Client: The target is the addiction module toxin RelE from Listeria: MKFELTREFIYVDEFDRSAQKYGFTSRDYFHIEQLLLSDPKKGTVLQFANGLRKLRYAPIRFKSGKSGGFRIFYVDIESYNIVVMITLINKREADNLTDEELRYLGKFVVQLKQLYMNKEW

The starting minibinder is: MSSGVSKAQAQANIRKLLKLLRKYLIEKGITDPAVQERYLDVIEILQEMIAKGVKDPEAYIKREVPEEFRDFAIEIIKRFRA

Consultant: Every structure and every effect on binding here is a computational prediction, not a measurement.

Client: The first mutant has glutamate in place of the binder's Leu18, leucine in place of Arg22 and alanine in place of Glu37. On the target, Leu18 touches Ser26, Tyr29 and Phe30; Arg22 meets Phe30, Glu33, Gln34 and Leu37; Glu37 engages Arg27 and His31. In which direction does this push binding?

Consultant: Sharply downward, in the prediction. No reliable bound arrangement emerges, perhaps because nonpolar packing and charge pairing are disrupted together.

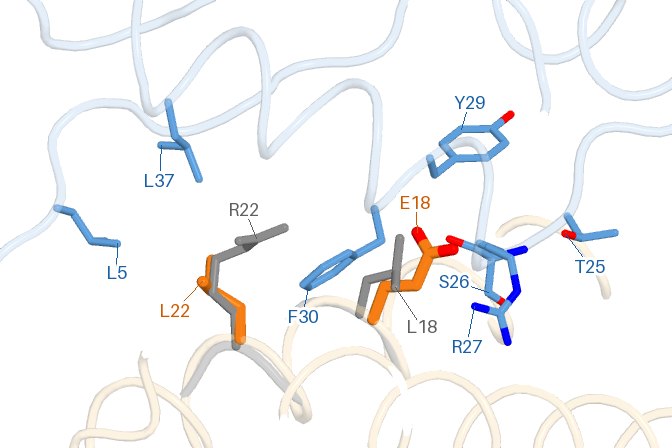
Glutamate at 18 and leucine at 22 are overlaid on the earlier pose near target Tyr29, Phe30 and Leu37, with old side chains gray, new ones orange and target residues blue. Here and below, any dashes link polar atoms that lie close in one sampled model; the text follows the consensus of the predictions, so the two can differ.

Client: Take phenylalanine in place of Lys7, which lies in the first helix against target Gln20. Is this a stronger binder?

Consultant: Yes, predicted stronger, and it becomes the best design so far. The ring rests on target Asp16, Arg17 and Gln20, probably covering their carbon atoms better than flexible lysine does.

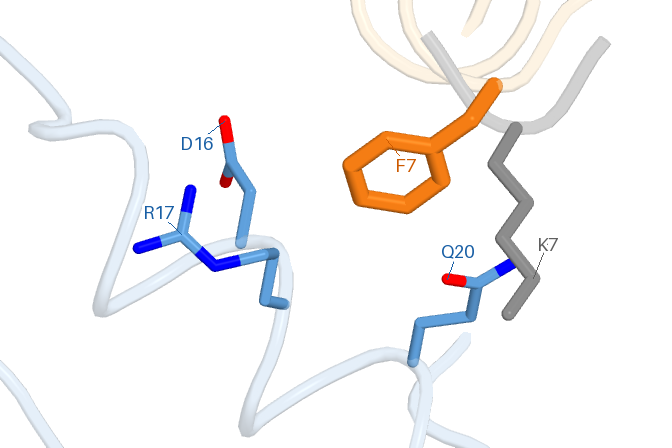
Phenylalanine replaces Lys7 beside target Asp16, Arg17 and Gln20.

Client: In the second helix, Glu37 salt-bridges target Arg27 and hydrogen-bonds to His31. Is binding preserved, improved or reduced with leucine in its place?

Consultant: Reduced, as modelled. Leucine only grazes Arg27 and can make neither polar bond, which likely explains the loss.

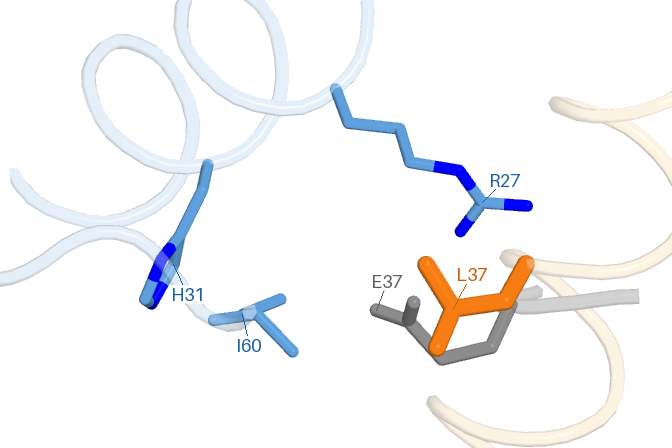
Leucine replaces Glu37 near target Arg27 and His31.

Client: Evaluate lysine in place of Ile14, a first-helix residue touching target Ser26: better binder, worse or equivalent?

Consultant: A better predicted binder, so Lys14 joins Phe7 in the best design so far. It lies along target Ser26 and Tyr29 and takes over Gln11's hydrogen bond to Tyr29. A long chain with a polar tip seems to suit these hydroxyl-bearing neighbours.

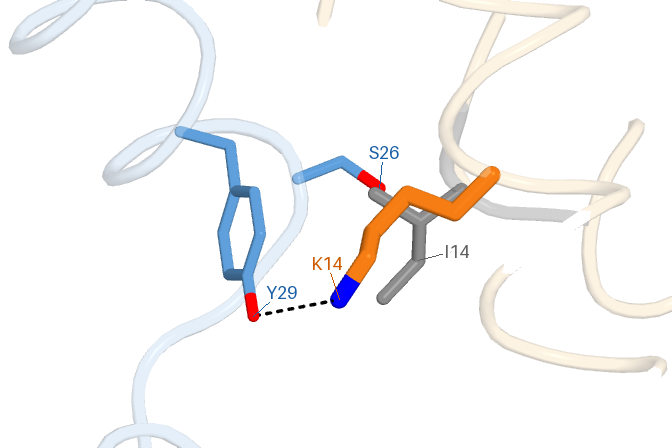
Lysine replaces Ile14 beside target Ser26 and Tyr29.

Client: Consider aspartate in place of Phe7, serine in place of Gln11 and isoleucine in place of Gln47. The originals contact the target's Asp16 patch, Asp16 itself and Ser26, respectively. How would you characterise the impact on the bound state?

Consultant: It is predicted to be greatly destabilised. Asp7 finds no stable partner and the others merely brush the target, so lost contact is the likely cause.

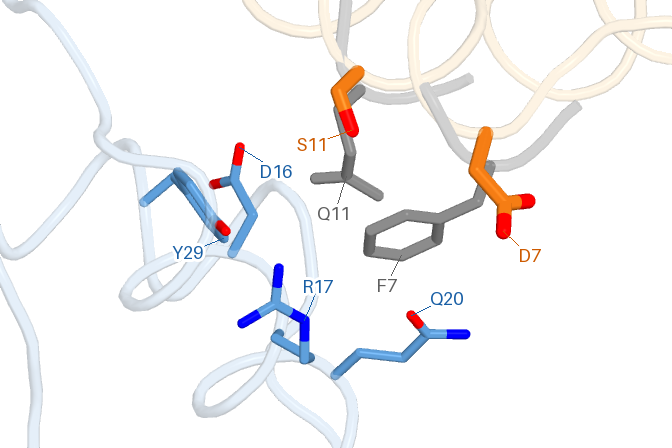
Aspartate at 7 and serine at 11 appear near target Asp16 and Gln20.

Client: Next is glutamate in place of Gln36, aspartate in place of Glu44 and glutamate in place of Asp71. Gln36 hydrogen-bonds to target Gln34, Glu44 pairs with target Arg27, and fourth-helix Asp71 has no lasting target contact. Does binding drop?

Consultant: Yes, predicted binding drops. Glu36 now touches target Phe30, while Asp44 keeps Arg27 and bonds to Ser26. Losing the bond to Gln34, and Lys14's to Tyr29, may contribute.

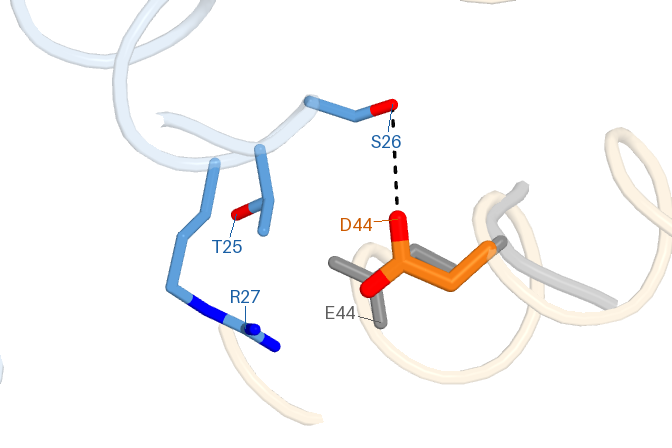
Aspartate replaces Glu44 beside target Ser26 and Arg27.

Client: Take tyrosine in place of Leu18, histidine in place of Lys19 and threonine in place of Arg22. Lys19 pairs with target Glu8, and the others help cover target Phe30. Which way does binding move?

Consultant: Steeply downward, as computed. Tyr18 bonds to target Ser26, and His19 and Thr22 touch target Leu5, but the binder shifts and Phe7 leaves its patch, which probably outweighs those contacts.

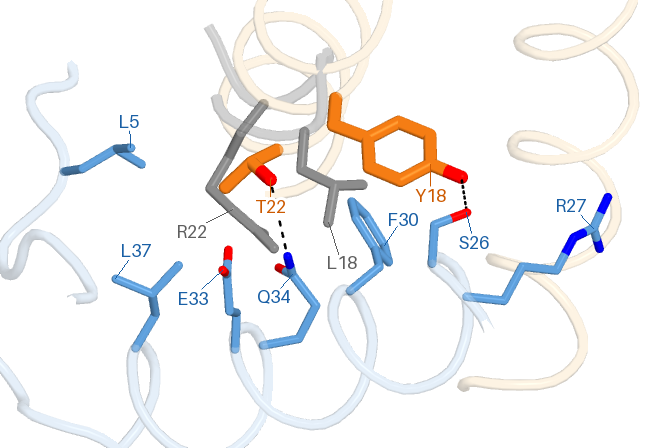
Tyrosine at 18 and threonine at 22 appear near target Ser26, Phe30 and Gln34.

Client: What about histidine in place of Lys14, proline in place of Leu18 and glutamate in place of Gln36? Lys14 and Leu18 both touch target Ser26 and Tyr29, while Gln36 bonds to Gln34. Is this mutant stronger?

Consultant: No, it is predicted weaker. His14 touches Tyr29 without a hydrogen bond, Pro18 loses Tyr29, and Glu36 only skims Gln34. Proline may also strain the first helix.

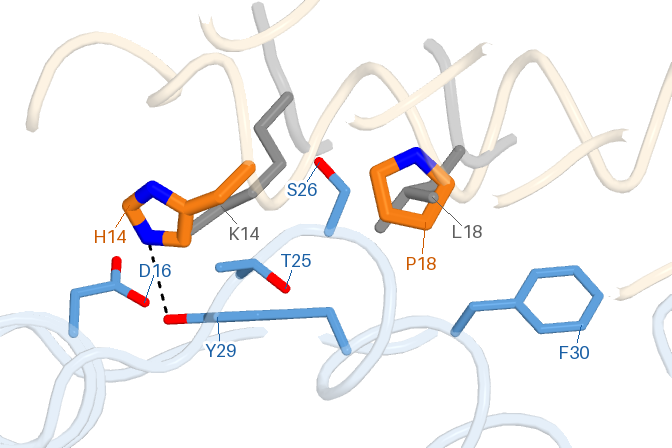
Histidine at 14 and proline at 18 appear near target Thr25, Tyr29 and Phe30.

Client: With only aspartate in place of Phe7, which covers target Asp16, Arg17 and Gln20, is binding preserved, improved or reduced?

Consultant: Greatly reduced, the prediction says. Asp7 hydrogen-bonds to Gln20 but gives up the ring's packing, and Asp16 may repel its charge.

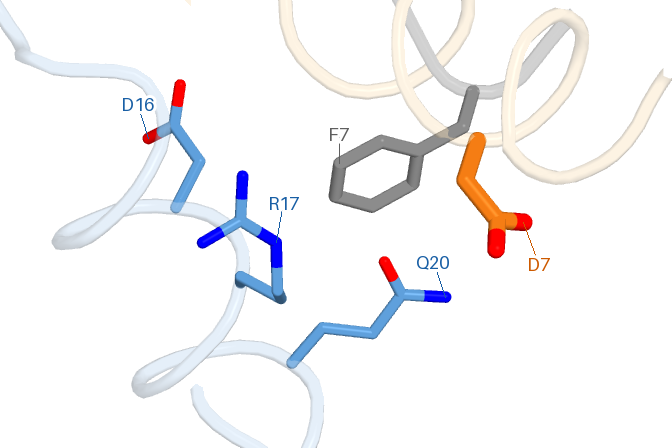
Aspartate replaces Phe7 near target Asp16, Arg17 and Gln20.

Client: Evaluate glycine in place of Phe7, on that same patch: better, worse or equivalent?

Consultant: A far worse binder, as modelled. Glycine makes no lasting contact. Since it is uncharged, the missing ring is the likeliest explanation common to both mutants.

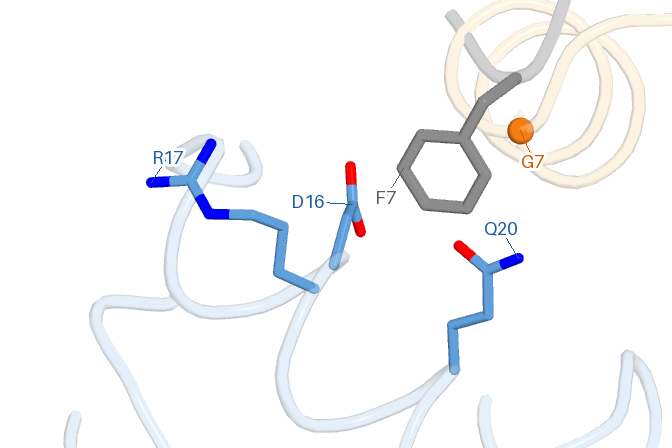
Glycine replaces Phe7 near target Asp16, Arg17 and Gln20.

Client: Now comes asparagine in place of Phe7, tyrosine in place of Lys14 and aspartate in place of Arg22, whose target partners include Asp16, Tyr29 and Glu33, respectively. What happens to the bound state?

Consultant: It is predicted to be severely destabilised. The binder's placement is too uncertain to read contacts, though removing the ring and putting an acid near Glu33 could both hurt.

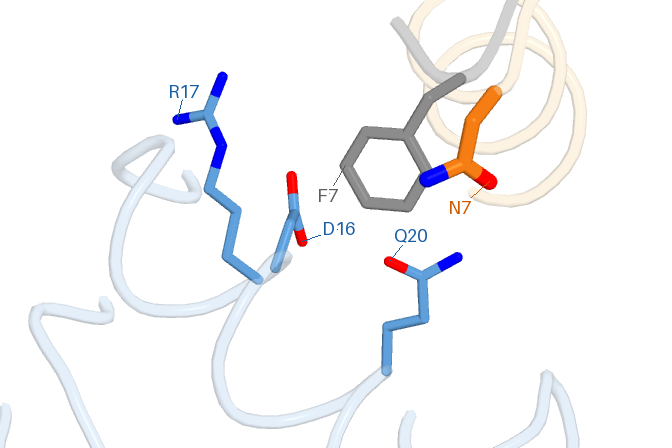
Asparagine at 7 is overlaid on the earlier pose near target Asp16, Arg17 and Gln20.

Client: Judge methionine in place of Gln11, aspartate in place of Asn13 and histidine in place of Lys14. Gln11 touches target Asp16, Asn13 has no regular target partner, and Lys14 bonds to target Tyr29. Does binding drop?

Consultant: Yes, computed binding drops sharply. Met11 touches Asp16 and Tyr29, Asp13 stays unengaged, and His14 bonds to target Ser26 instead of Tyr29. These contacts do not readily explain so large a loss.

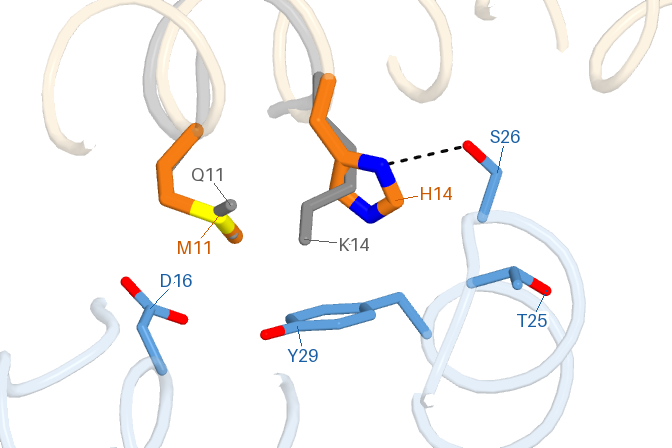
Methionine at 11 and histidine at 14 appear near target Asp16, Ser26 and Tyr29.

Client: In which direction does phenylalanine in place of Gln11, beside target Asp16, push binding?

Consultant: Far downward, in the prediction. Phe11 settles against target Asp16 and Tyr29, while Phe7 loses Asp16 and Arg17 and Lys14 loses its hydrogen bond. The new ring probably crowds its neighbours.

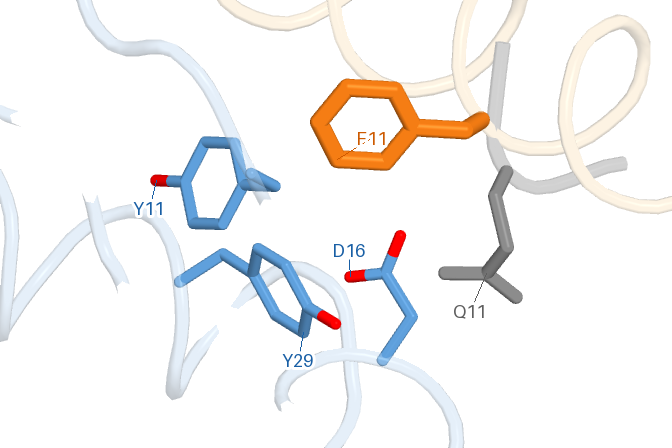
Phenylalanine replaces binder Gln11 near target Tyr11, Asp16 and Tyr29.

Client: Is binding preserved, improved or reduced with aspartate in place of Glu37, the partner of target Arg27 and His31?

Consultant: Reduced, as computed. Both bonds survive, so the contacts offer no explanation. Possibly the shorter side chain makes them with poorer geometry.

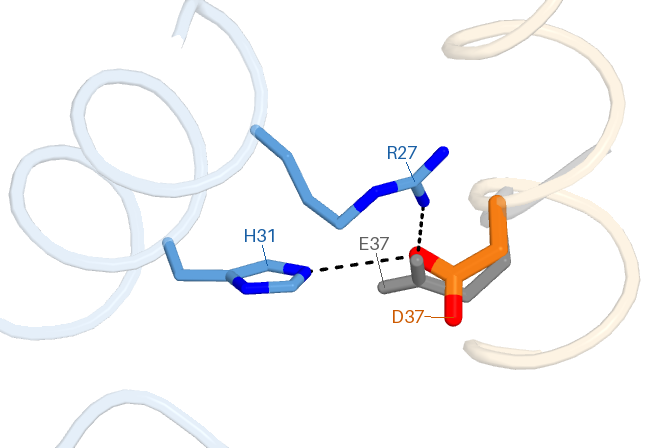
Aspartate replaces Glu37 beside target Arg27 and His31.

Client: Arg22 lies against target Leu5, Phe30 and Leu37 and bonds to Glu33 and Gln34. Evaluate valine in its place: better, worse or equivalent?

Consultant: A much worse predicted binder. Valine retains only Leu5 and Phe30, suggesting that arginine's reach and charged tip matter.

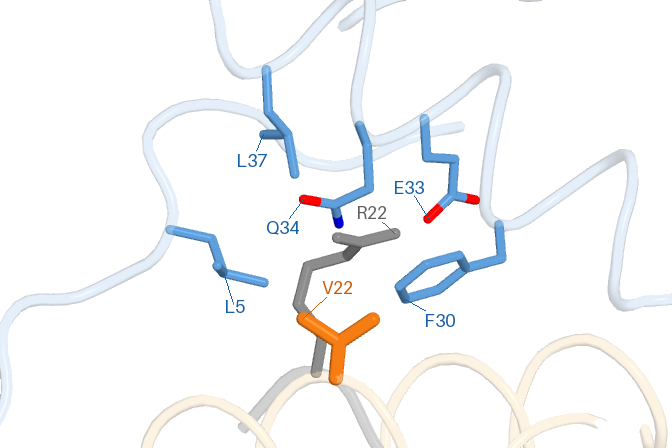
Valine replaces Arg22 near target Phe30, Glu33 and Gln34.

Client: Consider arginine in place of Gln11, serine in place of Leu18 and serine in place of Glu37, whose target contacts include Asp16, Tyr29 and His31, respectively. How is the bound state affected?

Consultant: It is strongly destabilised in the model. Arg11 bonds to target Gln20, Ser18 to Phe30's backbone and Ser37 to Arg27. These apparently cannot make up for the lost salt bridge at 37 and diminished packing by Phe7.

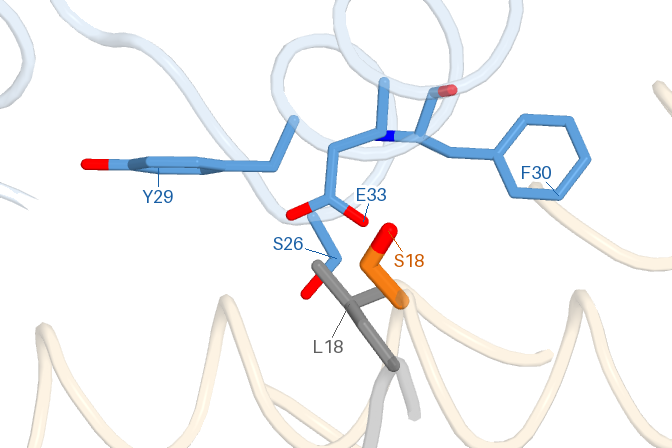
Serine replaces Leu18 near target Tyr29 and Phe30.

Client: Take tryptophan in place of Arg15, leucine in place of Lys23 and glutamate in place of Asp41. On the target, Arg15 touches Tyr11 and pairs with Asp16, Lys23 grazes Leu5, and Asp41 pairs with Arg27. What is the impact on the bound state?

Consultant: It is predicted to be destabilised. Leu23 rests on target Glu4 and Leu5, and Glu41 keeps Arg27. Trp15 touches both old partners but cannot form a salt bridge, one plausible cost.

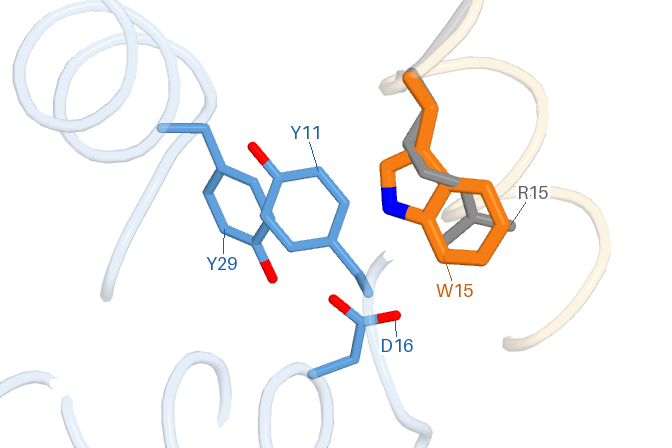
Tryptophan replaces Arg15 near target Tyr11 and Asp16.

Client: Judge glutamine in place of the binder's Glu27, a first-helix residue without a consistent target contact. Does binding drop?

Consultant: No, predicted binding holds about steady, and the change is not carried forward. Gln27 is equally unengaged, which probably explains it.

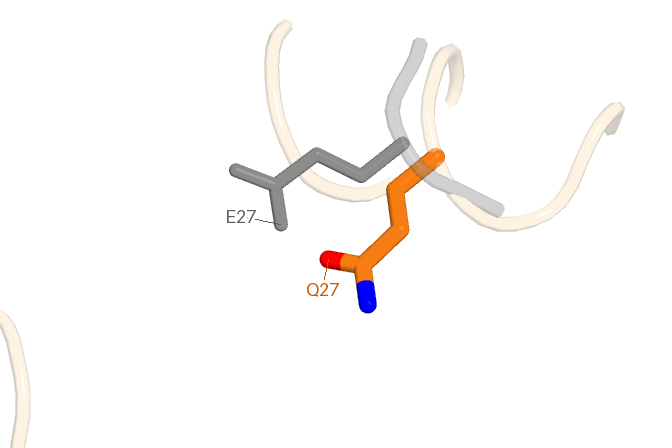
Glutamine replaces binder Glu27, with no target residue near enough to draw.

Client: Consider serine in place of Ala8, alanine in place of Leu18 and arginine in place of Lys19. Ala8 has no settled target partner, Leu18 touches target Ser26, Tyr29 and Phe30, and Lys19 pairs with target Glu8. In which direction does this push binding?

Consultant: Upward, as predicted, and all three changes are kept. Ser8 brushes target Asp16, Ala18 still meets Tyr29 and Phe30, and Arg19 pairs with target Glu33. Gln11 regains its bond to Tyr29 while Lys14 switches to target Phe24's backbone. The helix may seat more snugly, but no single change can take the credit.

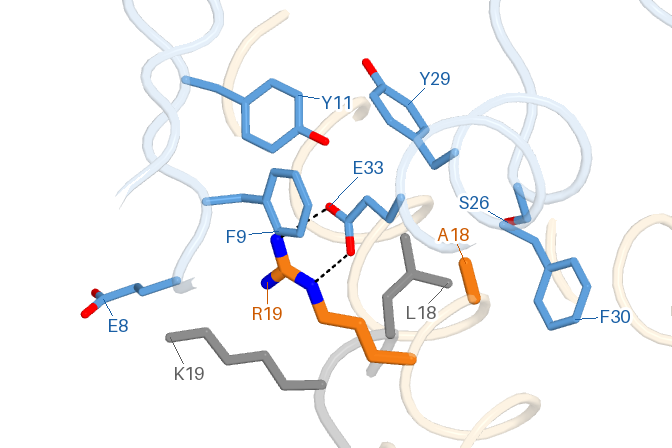
Alanine at 18 and arginine at 19 appear near target Tyr29, Phe30 and Glu33.

Client: Which design is best overall?

Consultant: That mutant, carrying Phe7, Ser8, Lys14, Ala18 and Arg19. It has a confidently modelled interface and is predicted to bind far better than the start: MSSGVSFSQAQANKRKLARLLRKYLIEKGITDPAVQERYLDVIEILQEMIAKGVKDPEAYIKREVPEEFRDFAIEIIKRFRA

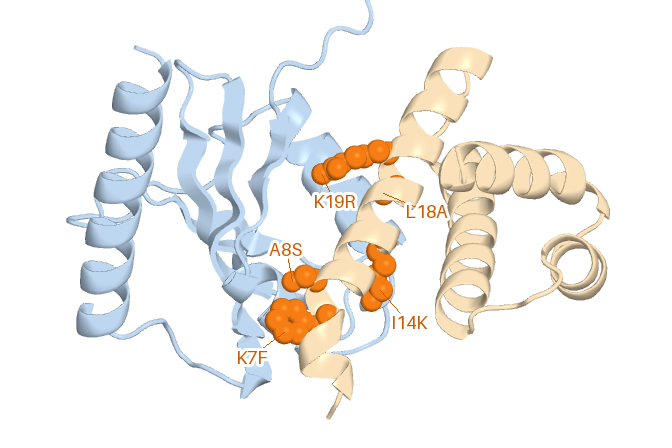
The final complex shows the target in pale blue and the binder in pale orange, with side chains that differ from the start as orange spheres.

Client: What does this target want from a binder?

Consultant: Along the first helix, the predictions favor an aromatic ring at 7 over target Asp16, Arg17 and Gln20, a slender polar glutamine at 11, and lysine at 14 beside target Ser26 and Tyr29. They also favor a long arginine at 22, which surrounds target Phe30 together with binder Ala18, Leu21, Leu25 and Leu40. Arginines at 15 and 19 complement target Asp16 and Glu33, although the evidence for them, as for Ala18, comes from combined changes.

On the second helix, they favor acids at 37, 41 and 44 around target Arg27, with glutamate specifically at 37. They argue against removing the ring at 7, adding one at 11, putting a short side chain at 22, or making 37 shorter or nonpolar.